Design review: a minibinder for a MobA-like NTP transferase domain

Target sequence: MDYDIEIALIMAGGKGKRFGSSMKPFVEICGKPMIFNIINKTRKIFKFTIIAVSANVESFLHILKNKYKDVMLIYTTGIDYSIDIGIILDIIKERPIMIFPSDMPNITEETIKYVIKSTEDIKEDIITITDIHGNPIGISIVKGYNLKKWTNFALDNKNILNINTVEDFEKAKMMCND

Starting binder: EIYYVLWKGNKKKKSREELEKIFEKELSKYPKAKGRAIEVNEDKIVFVAEFEDDDEAEELWKKLNEIRKKE

Co-folded model of the target and the binder:
């Protein structure tokens, strides 16, 4: 099996601060925990799916482990996203790695594959995926080890939700297809 | 397969030596686990534990989460 990128890293530790403290990666949308969408997609596209979990999701860990027996877990003790990613990239030397947030309940396999293909010839060591306004959406591709050699790649993401607010949550519920 | 536990220490609150003692005390409960430290900057250090047993990794993680909450 040939993979363009072998490793997906899902960051599953953030609180939805703008959504208040009640919204977490394991909130159910369309009858399933929000994080399950990205896990299901990465398990189809990548050889390895790695999930970094932090203390704030401790009570939901059993749900994750019961559902997915073939994913790798990294346990962190905090919510410092940038430090966690930096350490994980030091521990795991394989490249490239594609990094995902856990708050995209409706991202599609087609969109992930499009990003992979559209960035395959980009030479920088870090590619930060942004919306059309330049705002990072939480997806990155790490191709090398020099974290100072980076660029943005803009994605038209009008059909992709990041769940940060109650309004975002309501939009996501309206898009359920069963 | 390998399960990692990352414990982030703040050197402005506790010395590196104090943080190392805490980490090594808890890690010593798991004879097959391996540990190391990664300096991030002047203020931050991360301790990394490697486990072949997921239950042991989760157990250490929960204990370290408890220790962090008391700080």
């Amino acid at each position: 099996m040939d993979y363009d990128i072998e490793i997906a890293l899902i960051m599953a530790g953030g609180k939805g601060k703008r959504f208040g403290s009640s919204m977490k990666p394991f909130v159910e949308i369309c009858g399933k925990p929000m994080i399950f969408n990205i896990i299901n997609k990465t398990r189809k596209i990548f050889k390895f799916t790695i999930i970094a979990v932090s203390a704030n999701v401790e009570s939901f860990l059993h749900i994750l482990k019961n559902k997915y027996k073939d994913v790798m877990l990294i346990y962190t003790t905090g919510i410092d996203y940038s430090i966690d990613i930096g350490i994980i990239l030091d521990i795991i030397k394989e490249r490239p790695i594609m990094i995902f947030p856990s708050d995209m309940p409706n991202i599609t396999e087609e969109t992930i594959k499009y990003v992979i293909k559209s960035t395959e010839d980009i030479k920088e060591d870090i590619i930060t995926i942004t919306d059309i306004h330049g705002n990072p959406i939480g997806i990155s591709i790490v191709k090398g080890y020099n974290l100072k050699k980076w660029t943005n790649f803009a994605l038209d993401n009008k059909n992709i939700l990041n769940i940060n607010t109650v309004e975002d949550f309501e939009k996501a519920k309206m898009m359920c297809n069963d | 397969e390998i399960y990692y536990v990352l414990w982030k220490g703040n050197k402005k609150k506790k010395s590196r030596e104090e943080l190392e003692k805490i980490f090594e005390k808890e890690l010593s409960k798991y004879p097959k686990a391996k540990g190391r430290a990664i300096e991030v900057n002047e203020d931050k250090i991360v301790f990394v534990a490697e486990f072949e047993d997921d239950d042991e990794a989760e157990e250490l993680w929960k204990k370290l989460n408890e220790i962090r909450k008391k700080e």

The target was a MobA-like NTP transferase domain-containing protein from Caldisphaera. The 71-residue binder laid its first strand against the target strand carrying Ile74 and Tyr75. Its sheet covered target Ile87 and Ile91, while its second helix lay across target Glu58, Leu61, Lys65 and Tyr75. All structures and binding effects here are model predictions, not experimental findings.

Mutant 1. With phenylalanine in place of binder Leu6, predicted affinity held steady. Leucine had packed against target Ile74, Thr76 and Ile87. The ring also reached target Asp84, Ile88 and Ile91, but backbone hydrogen bonds to target Thr77 and the salt bridge from binder Arg36 to target Asp90 disappeared. Gains and losses may have cancelled, and the starting binder remained the best design so far.

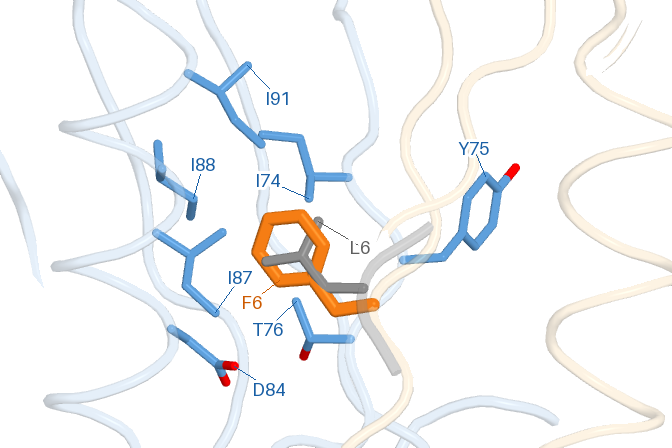
Phenylalanine (orange) in place of binder Leu6 (gray), with target residues including Ile74, Ile87 and Ile91 in blue. In every panel, a dashed line is a polar contact in that particular model; the description keeps to bonds found in a majority of the models.

Mutant 2. Phenylalanine was tried in place of binder Tyr3, with asparagine in place of Asp54; modelled binding stayed level. Phe3 settled onto target Leu73, which tyrosine had only grazed. Asn54 kept the hydrogen bond to target Tyr75 but, being neutral, gave up the salt bridge to target Lys65. Neither edit was kept.

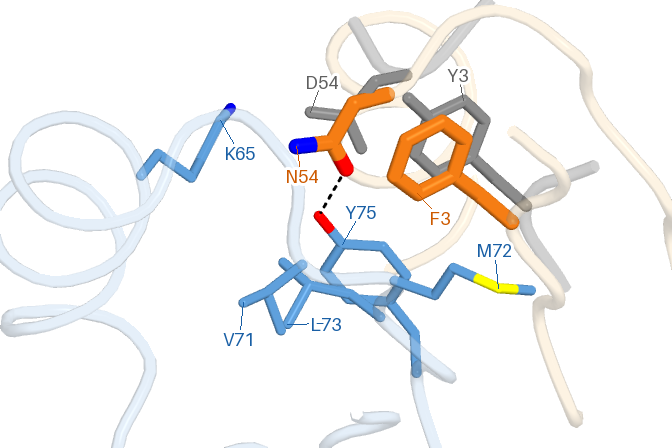
Phenylalanine in place of binder Tyr3 and asparagine in place of Asp54, with target Lys65, Leu73 and Tyr75.

Mutant 3. For serine in place of binder Trp7 and phenylalanine in place of Trp61, predicted binding was far lower. Trp7 had rested on target Thr77. Trp61 had spanned target Val53, Ser54, Glu58, Leu61, Tyr75 and Thr76, hydrogen bonding to the Thr76 backbone, which a phenyl ring cannot do. No reliable complex emerged, and the blame could not be divided between the edits.

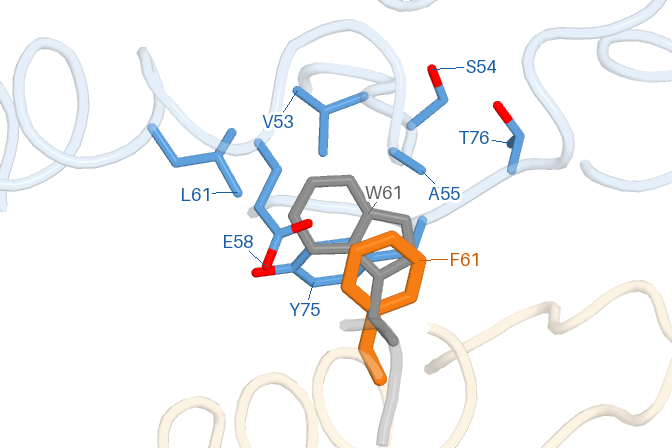
Phenylalanine in place of binder Trp61, with target Val53, Leu61, Tyr75 and Thr76.

Mutant 4. When the binder took on alanine in place of Val5 and phenylalanine in place of Glu58, its predicted engagement was preserved. Alanine nearly lost valine's contact with target Tyr75. Phe58 still lay on target Leu61 and Tyr75, trading the salt bridge with target Lys65 for packing against the target's own Glu58. The pair was not retained.

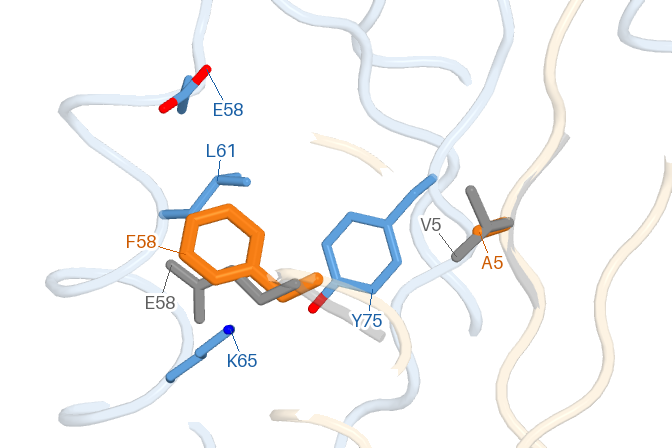
Alanine in place of binder Val5 and phenylalanine in place of Glu58, with target Glu58, Leu61, Lys65 and Tyr75.

Mutant 5. Glutamate in place of binder Arg36 had no appreciable predicted effect. The salt bridge to target Asp90 vanished, and glutamate merely brushed target Ile91. Tolerance of a full charge reversal suggested that this bridge contributed little. Arg36 stayed.

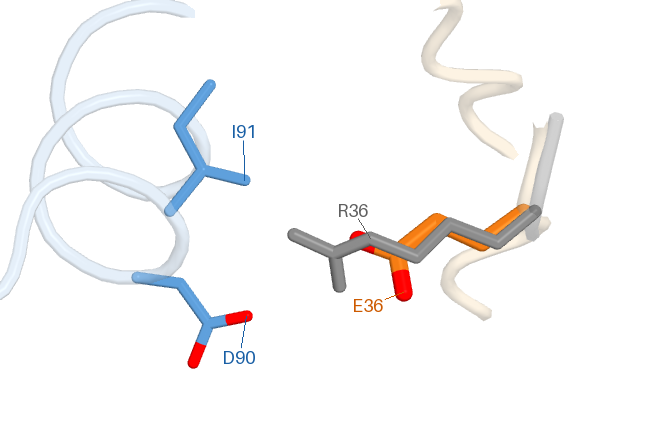
Glutamate in place of binder Arg36, with target Asp90 and Ile91.

Mutant 6. With lysine in place of binder Arg68, computed affinity did not depart from that of the best design so far. Arginine's hydrogen bond to the backbone of target Thr77 gave way to packing against the same residue. Either long, basic side chain apparently served, and arginine was retained.

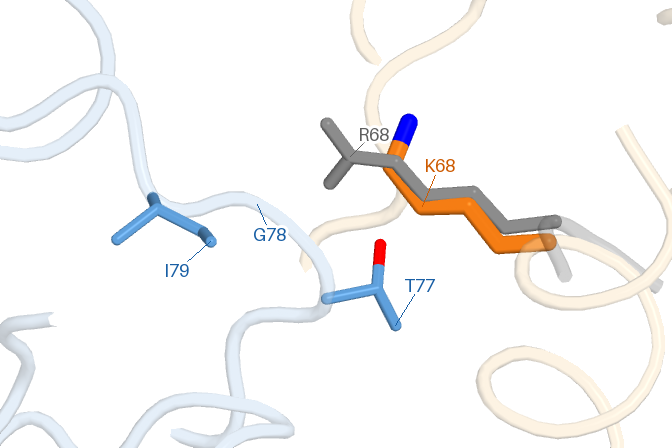
Lysine in place of binder Arg68, with target Thr77, Gly78 and Ile79.

Mutant 7. With leucine in place of binder Ile2, predicted affinity held steady. Both isomers only skimmed target Met72 from the binder's N-terminal loop, so a change in branching probably had little to act on. The edit was set aside.

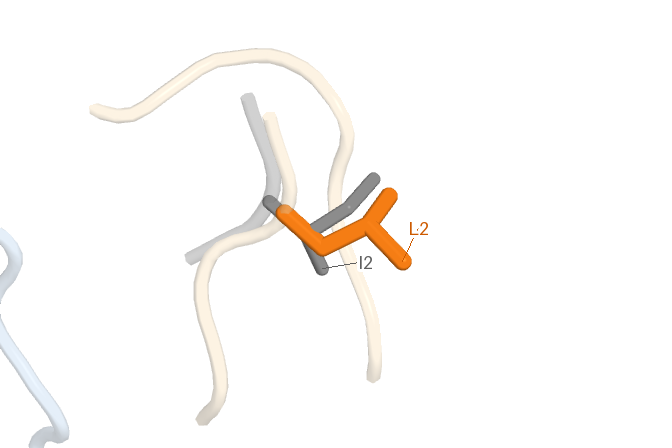
Leucine in place of binder Ile2, with no target residue near enough to be drawn.

Mutant 8. Tryptophan was tried in place of binder Ala57; modelled binding dropped sharply. Alanine's methyl group had sat directly against target Tyr75, and the mutant could not be placed on the target with confidence. Most likely there was no room for an indole between the helix and that tyrosine.

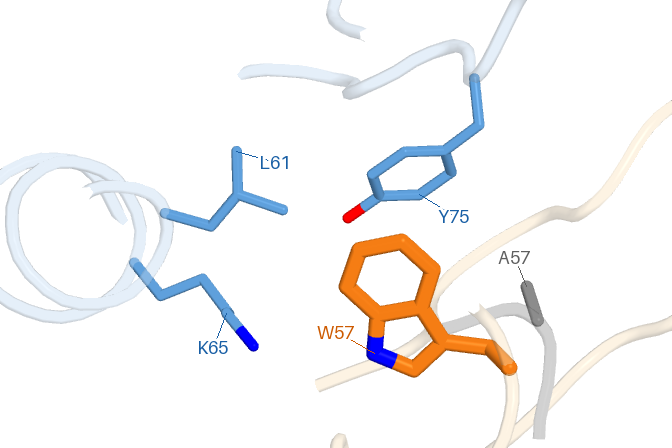
Tryptophan in place of binder Ala57, with target Leu61, Lys65 and Tyr75.

Mutant 9. For methionine in place of binder Glu1 and asparagine in place of Asp54, predicted binding was higher. Glutamate had hardly reached target Met72, whereas methionine packed along target Asp70, Val71 and Met72. A flexible, uncharged chain plausibly suited that partly acidic, partly greasy stretch. Asn54 again kept its hydrogen bond to target Tyr75 and lost the Lys65 bridge. Mutant 2 had included Asn54 without benefit, which hinted at Met1, but neither edit was tested alone. Both were carried forward in the new best design so far.

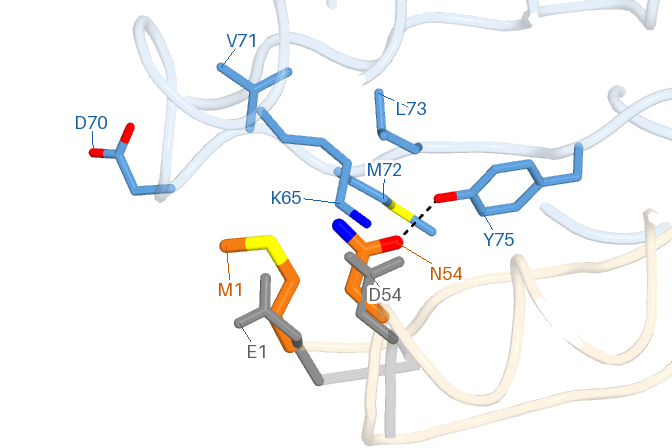
Methionine in place of binder Glu1 and asparagine in place of Asp54, with target Lys65, Asp70, Val71, Met72 and Tyr75.

Mutant 10. When the binder took on arginine in place of Ile2 and leucine in place of Lys44, its predicted engagement was preserved. Position 2 stayed at the fringe of target Met72 and Leu73. Leu44 packed more closely than lysine on target Ile83, but binder Val40 lost its contact there, perhaps leaving no net gain. Neither edit was kept.

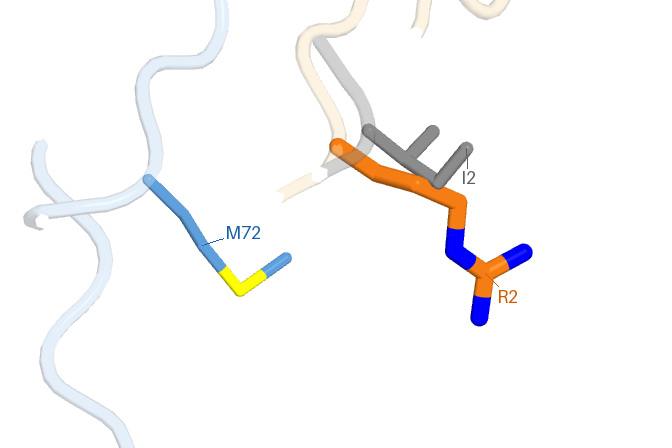
Arginine in place of binder Ile2, with target Met72.

Mutant 11. Lysine in place of binder Ile2 made no real difference to predicted binding. Like isoleucine, it made only glancing contact with target Met72 and Leu73, so the added charge presumably found no partner. Ile2 remained.

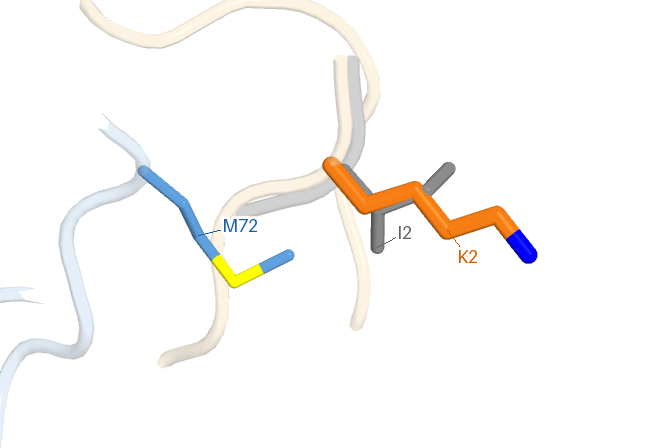
Lysine in place of binder Ile2, with target Met72.

Mutant 12. With arginine in place of binder Asn65, computed affinity improved over the best design so far. Asparagine had by then been only lightly touching target Ala55. Arginine packed against it and formed a salt bridge with target Glu58, although binder Trp61 lost contact with target Val53. Greater reach and a complementary charge probably explained the gain. Arg65 was carried forward alongside Met1 and Asn54.

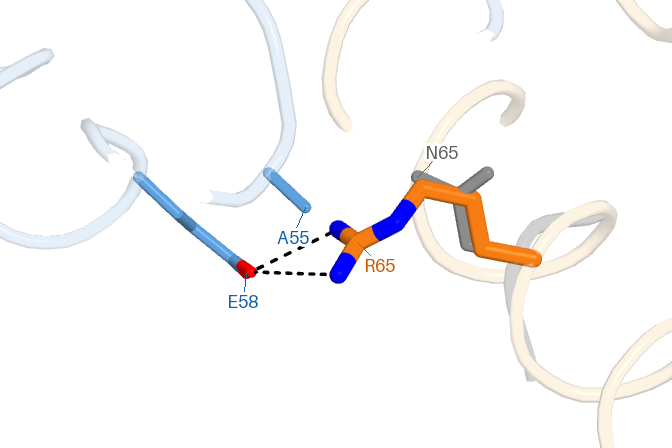
Arginine in place of binder Asn65, with target Ala55 and Glu58.

Mutant 13. With isoleucine in place of binder Leu6 and glutamate in place of Asn54, predicted affinity fell steeply. Ile6 kept leucine's packing on target Thr76 and Ile87 and added Ile74 and Ile91. Glu54 lost the hydrogen bond to target Tyr75 and lay against Lys65 without forming a salt bridge. Binder Lys8 and Arg68 both left target Ile79. Either edit could have been responsible, and both were dropped.

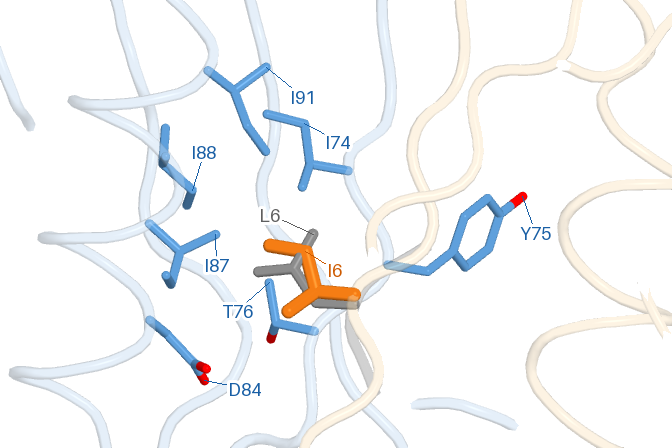
Isoleucine in place of binder Leu6, with target Ile74, Thr76, Ile87 and Ile91.

Mutant 14. Phenylalanine was tried in place of binder Asp55; modelled binding dropped. In the best design so far, aspartate formed a salt bridge with target Lys65, whereas the ring found no stable contact. Binder Glu58 also ended up near the like-charged target Glu58. The lost attraction and the new repulsion may both have counted, and Asp55 stayed.

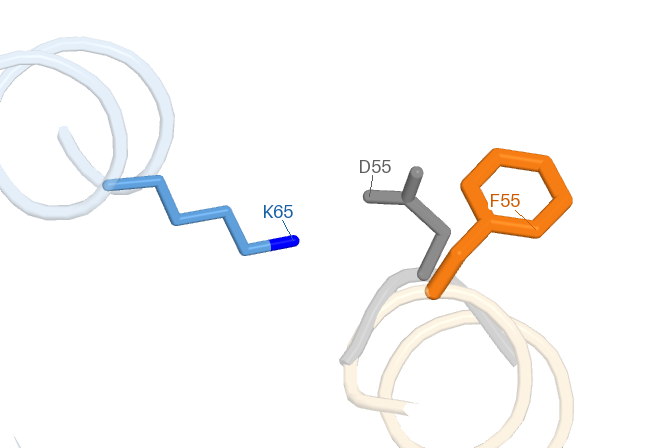
Phenylalanine in place of binder Asp55, with target Lys65.

Mutant 15. For tryptophan in place of binder Glu58, predicted binding was far lower. The indole kept the packing on target Leu61 and Tyr75 and reached target Glu58, but its predecessor's bridge to target Lys65 was lost, as was the one from binder Lys62 to target Glu58. Phenylalanine had been tolerated here in mutant 4, so losing the acid was an incomplete explanation. The larger ring, or the different neighbors at binder positions 5, 54 and 65, may have mattered.

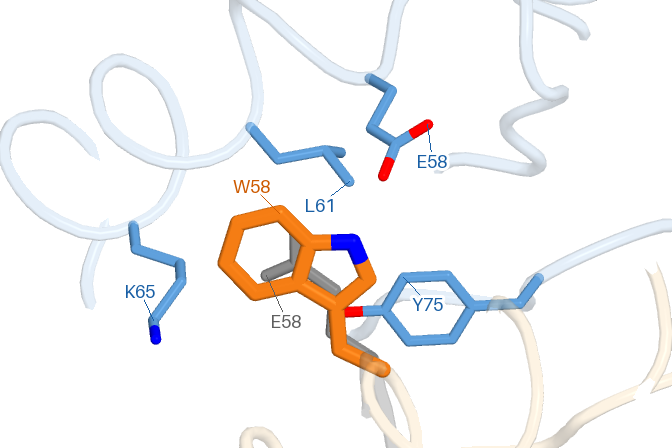
Tryptophan in place of binder Glu58, with target Glu58, Leu61, Lys65 and Tyr75.

Mutant 16. When the binder took on valine in place of Leu6, its predicted engagement was severely impaired. Valine kept the backbone hydrogen bond with target Tyr75 and the contact with Ile87, but no longer reached Thr76. Binder Tyr4, Lys8 and Ile38 also lost packing on target Met72, Thr77 and Ile87, respectively. A shorter, beta-branched side chain seemed to fill this hydrophobic patch poorly, so Leu6 was retained.

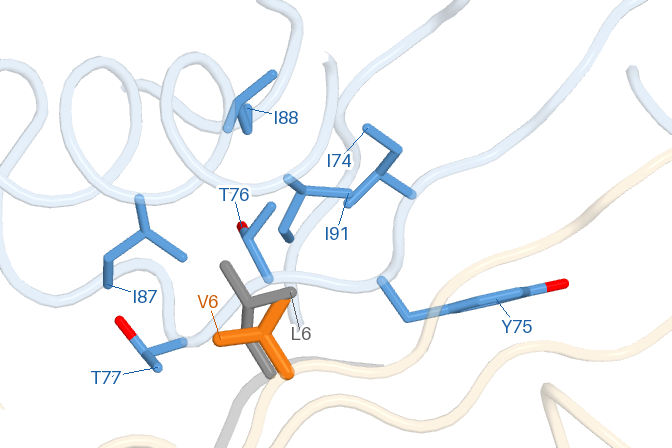
Valine in place of binder Leu6, with target Tyr75, Thr76 and Ile87.

Mutant 17. Lysine in place of binder Ile2, now alongside Arg65, had no appreciable predicted effect. Contact with target Met72 and Leu73 remained marginal, as in mutant 11, and the edit was not adopted.

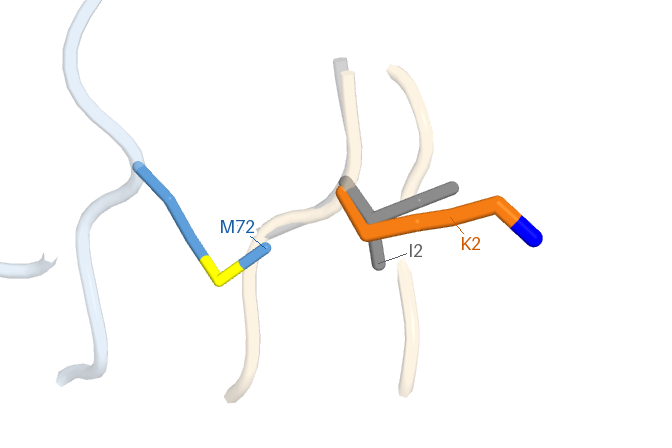
Lysine in place of binder Ile2, with target Met72.

Mutant 18. With isoleucine in place of binder Leu6 and threonine in place of Ala57, computed affinity declined far below that of the best design so far. Leu6 had packed on target Thr76 and Ile87, and Ala57 on Tyr75, but the mutant yielded no trustworthy binding arrangement. Beta branching at position 6 and added bulk at 57 both echoed earlier losses, though their effects could not be separated.

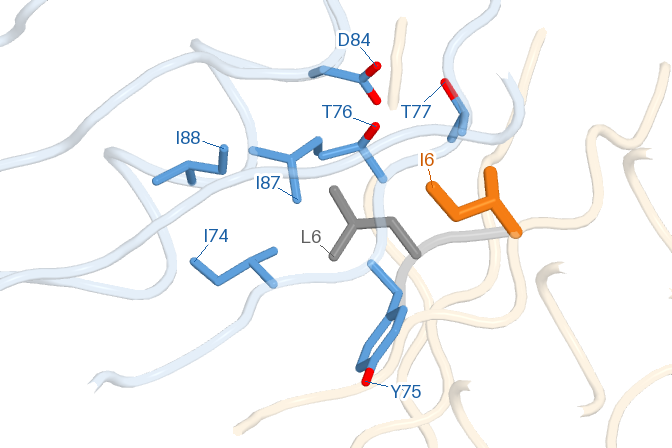
Isoleucine in place of binder Leu6, overlaid on the earlier design's pose, with target Ile74, Thr76 and Ile87.

The best design overall was mutant 12, carrying Met1, Asn54 and Arg65. It was predicted to bind better than the starting binder, with a confidently modelled interface.

Final binder: MIYYVLWKGNKKKKSREELEKIFEKELSKYPKAKGRAIEVNEDKIVFVAEFEDNDEAEELWKKLREIRKKE

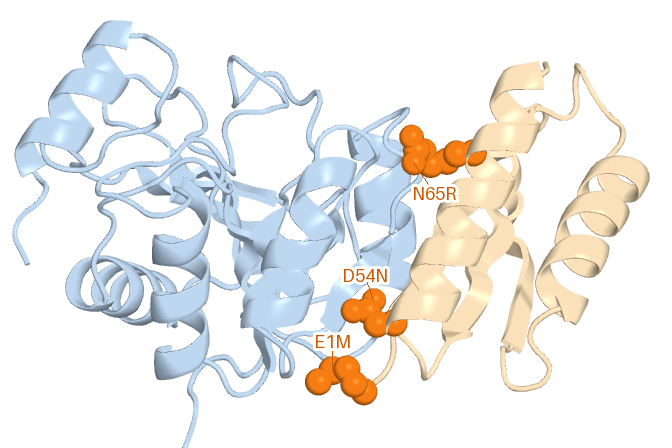
The final complex, with the target in pale blue, the binder in pale orange and the side chains that differ from the start as orange spheres.

The predictions favored a binder strand paired with target Leu73 and Tyr75, with hydrophobic side chains covering target Ile74, Ile87 and Ile91. Binder position 6 suited leucine or phenylalanine; valine did badly, as did both mutants containing isoleucine, though it was never tested alone. On the helix, they favored a small alanine at 57 against target Tyr75 and supported keeping Trp61, which was replaced only together with Trp7.

Around that core, the predictions favored arginine at binder position 65 for target Glu58, aspartate at 55 for target Lys65, and Met1 together with Asn54, which hydrogen bonded to target Tyr75. Binder positions 2, 36 and 68 tolerated the substitutions tried. The edits to avoid, on these predictions, were tryptophan at binder position 57 or 58, phenylalanine at 55 and beta-branched side chains at 6.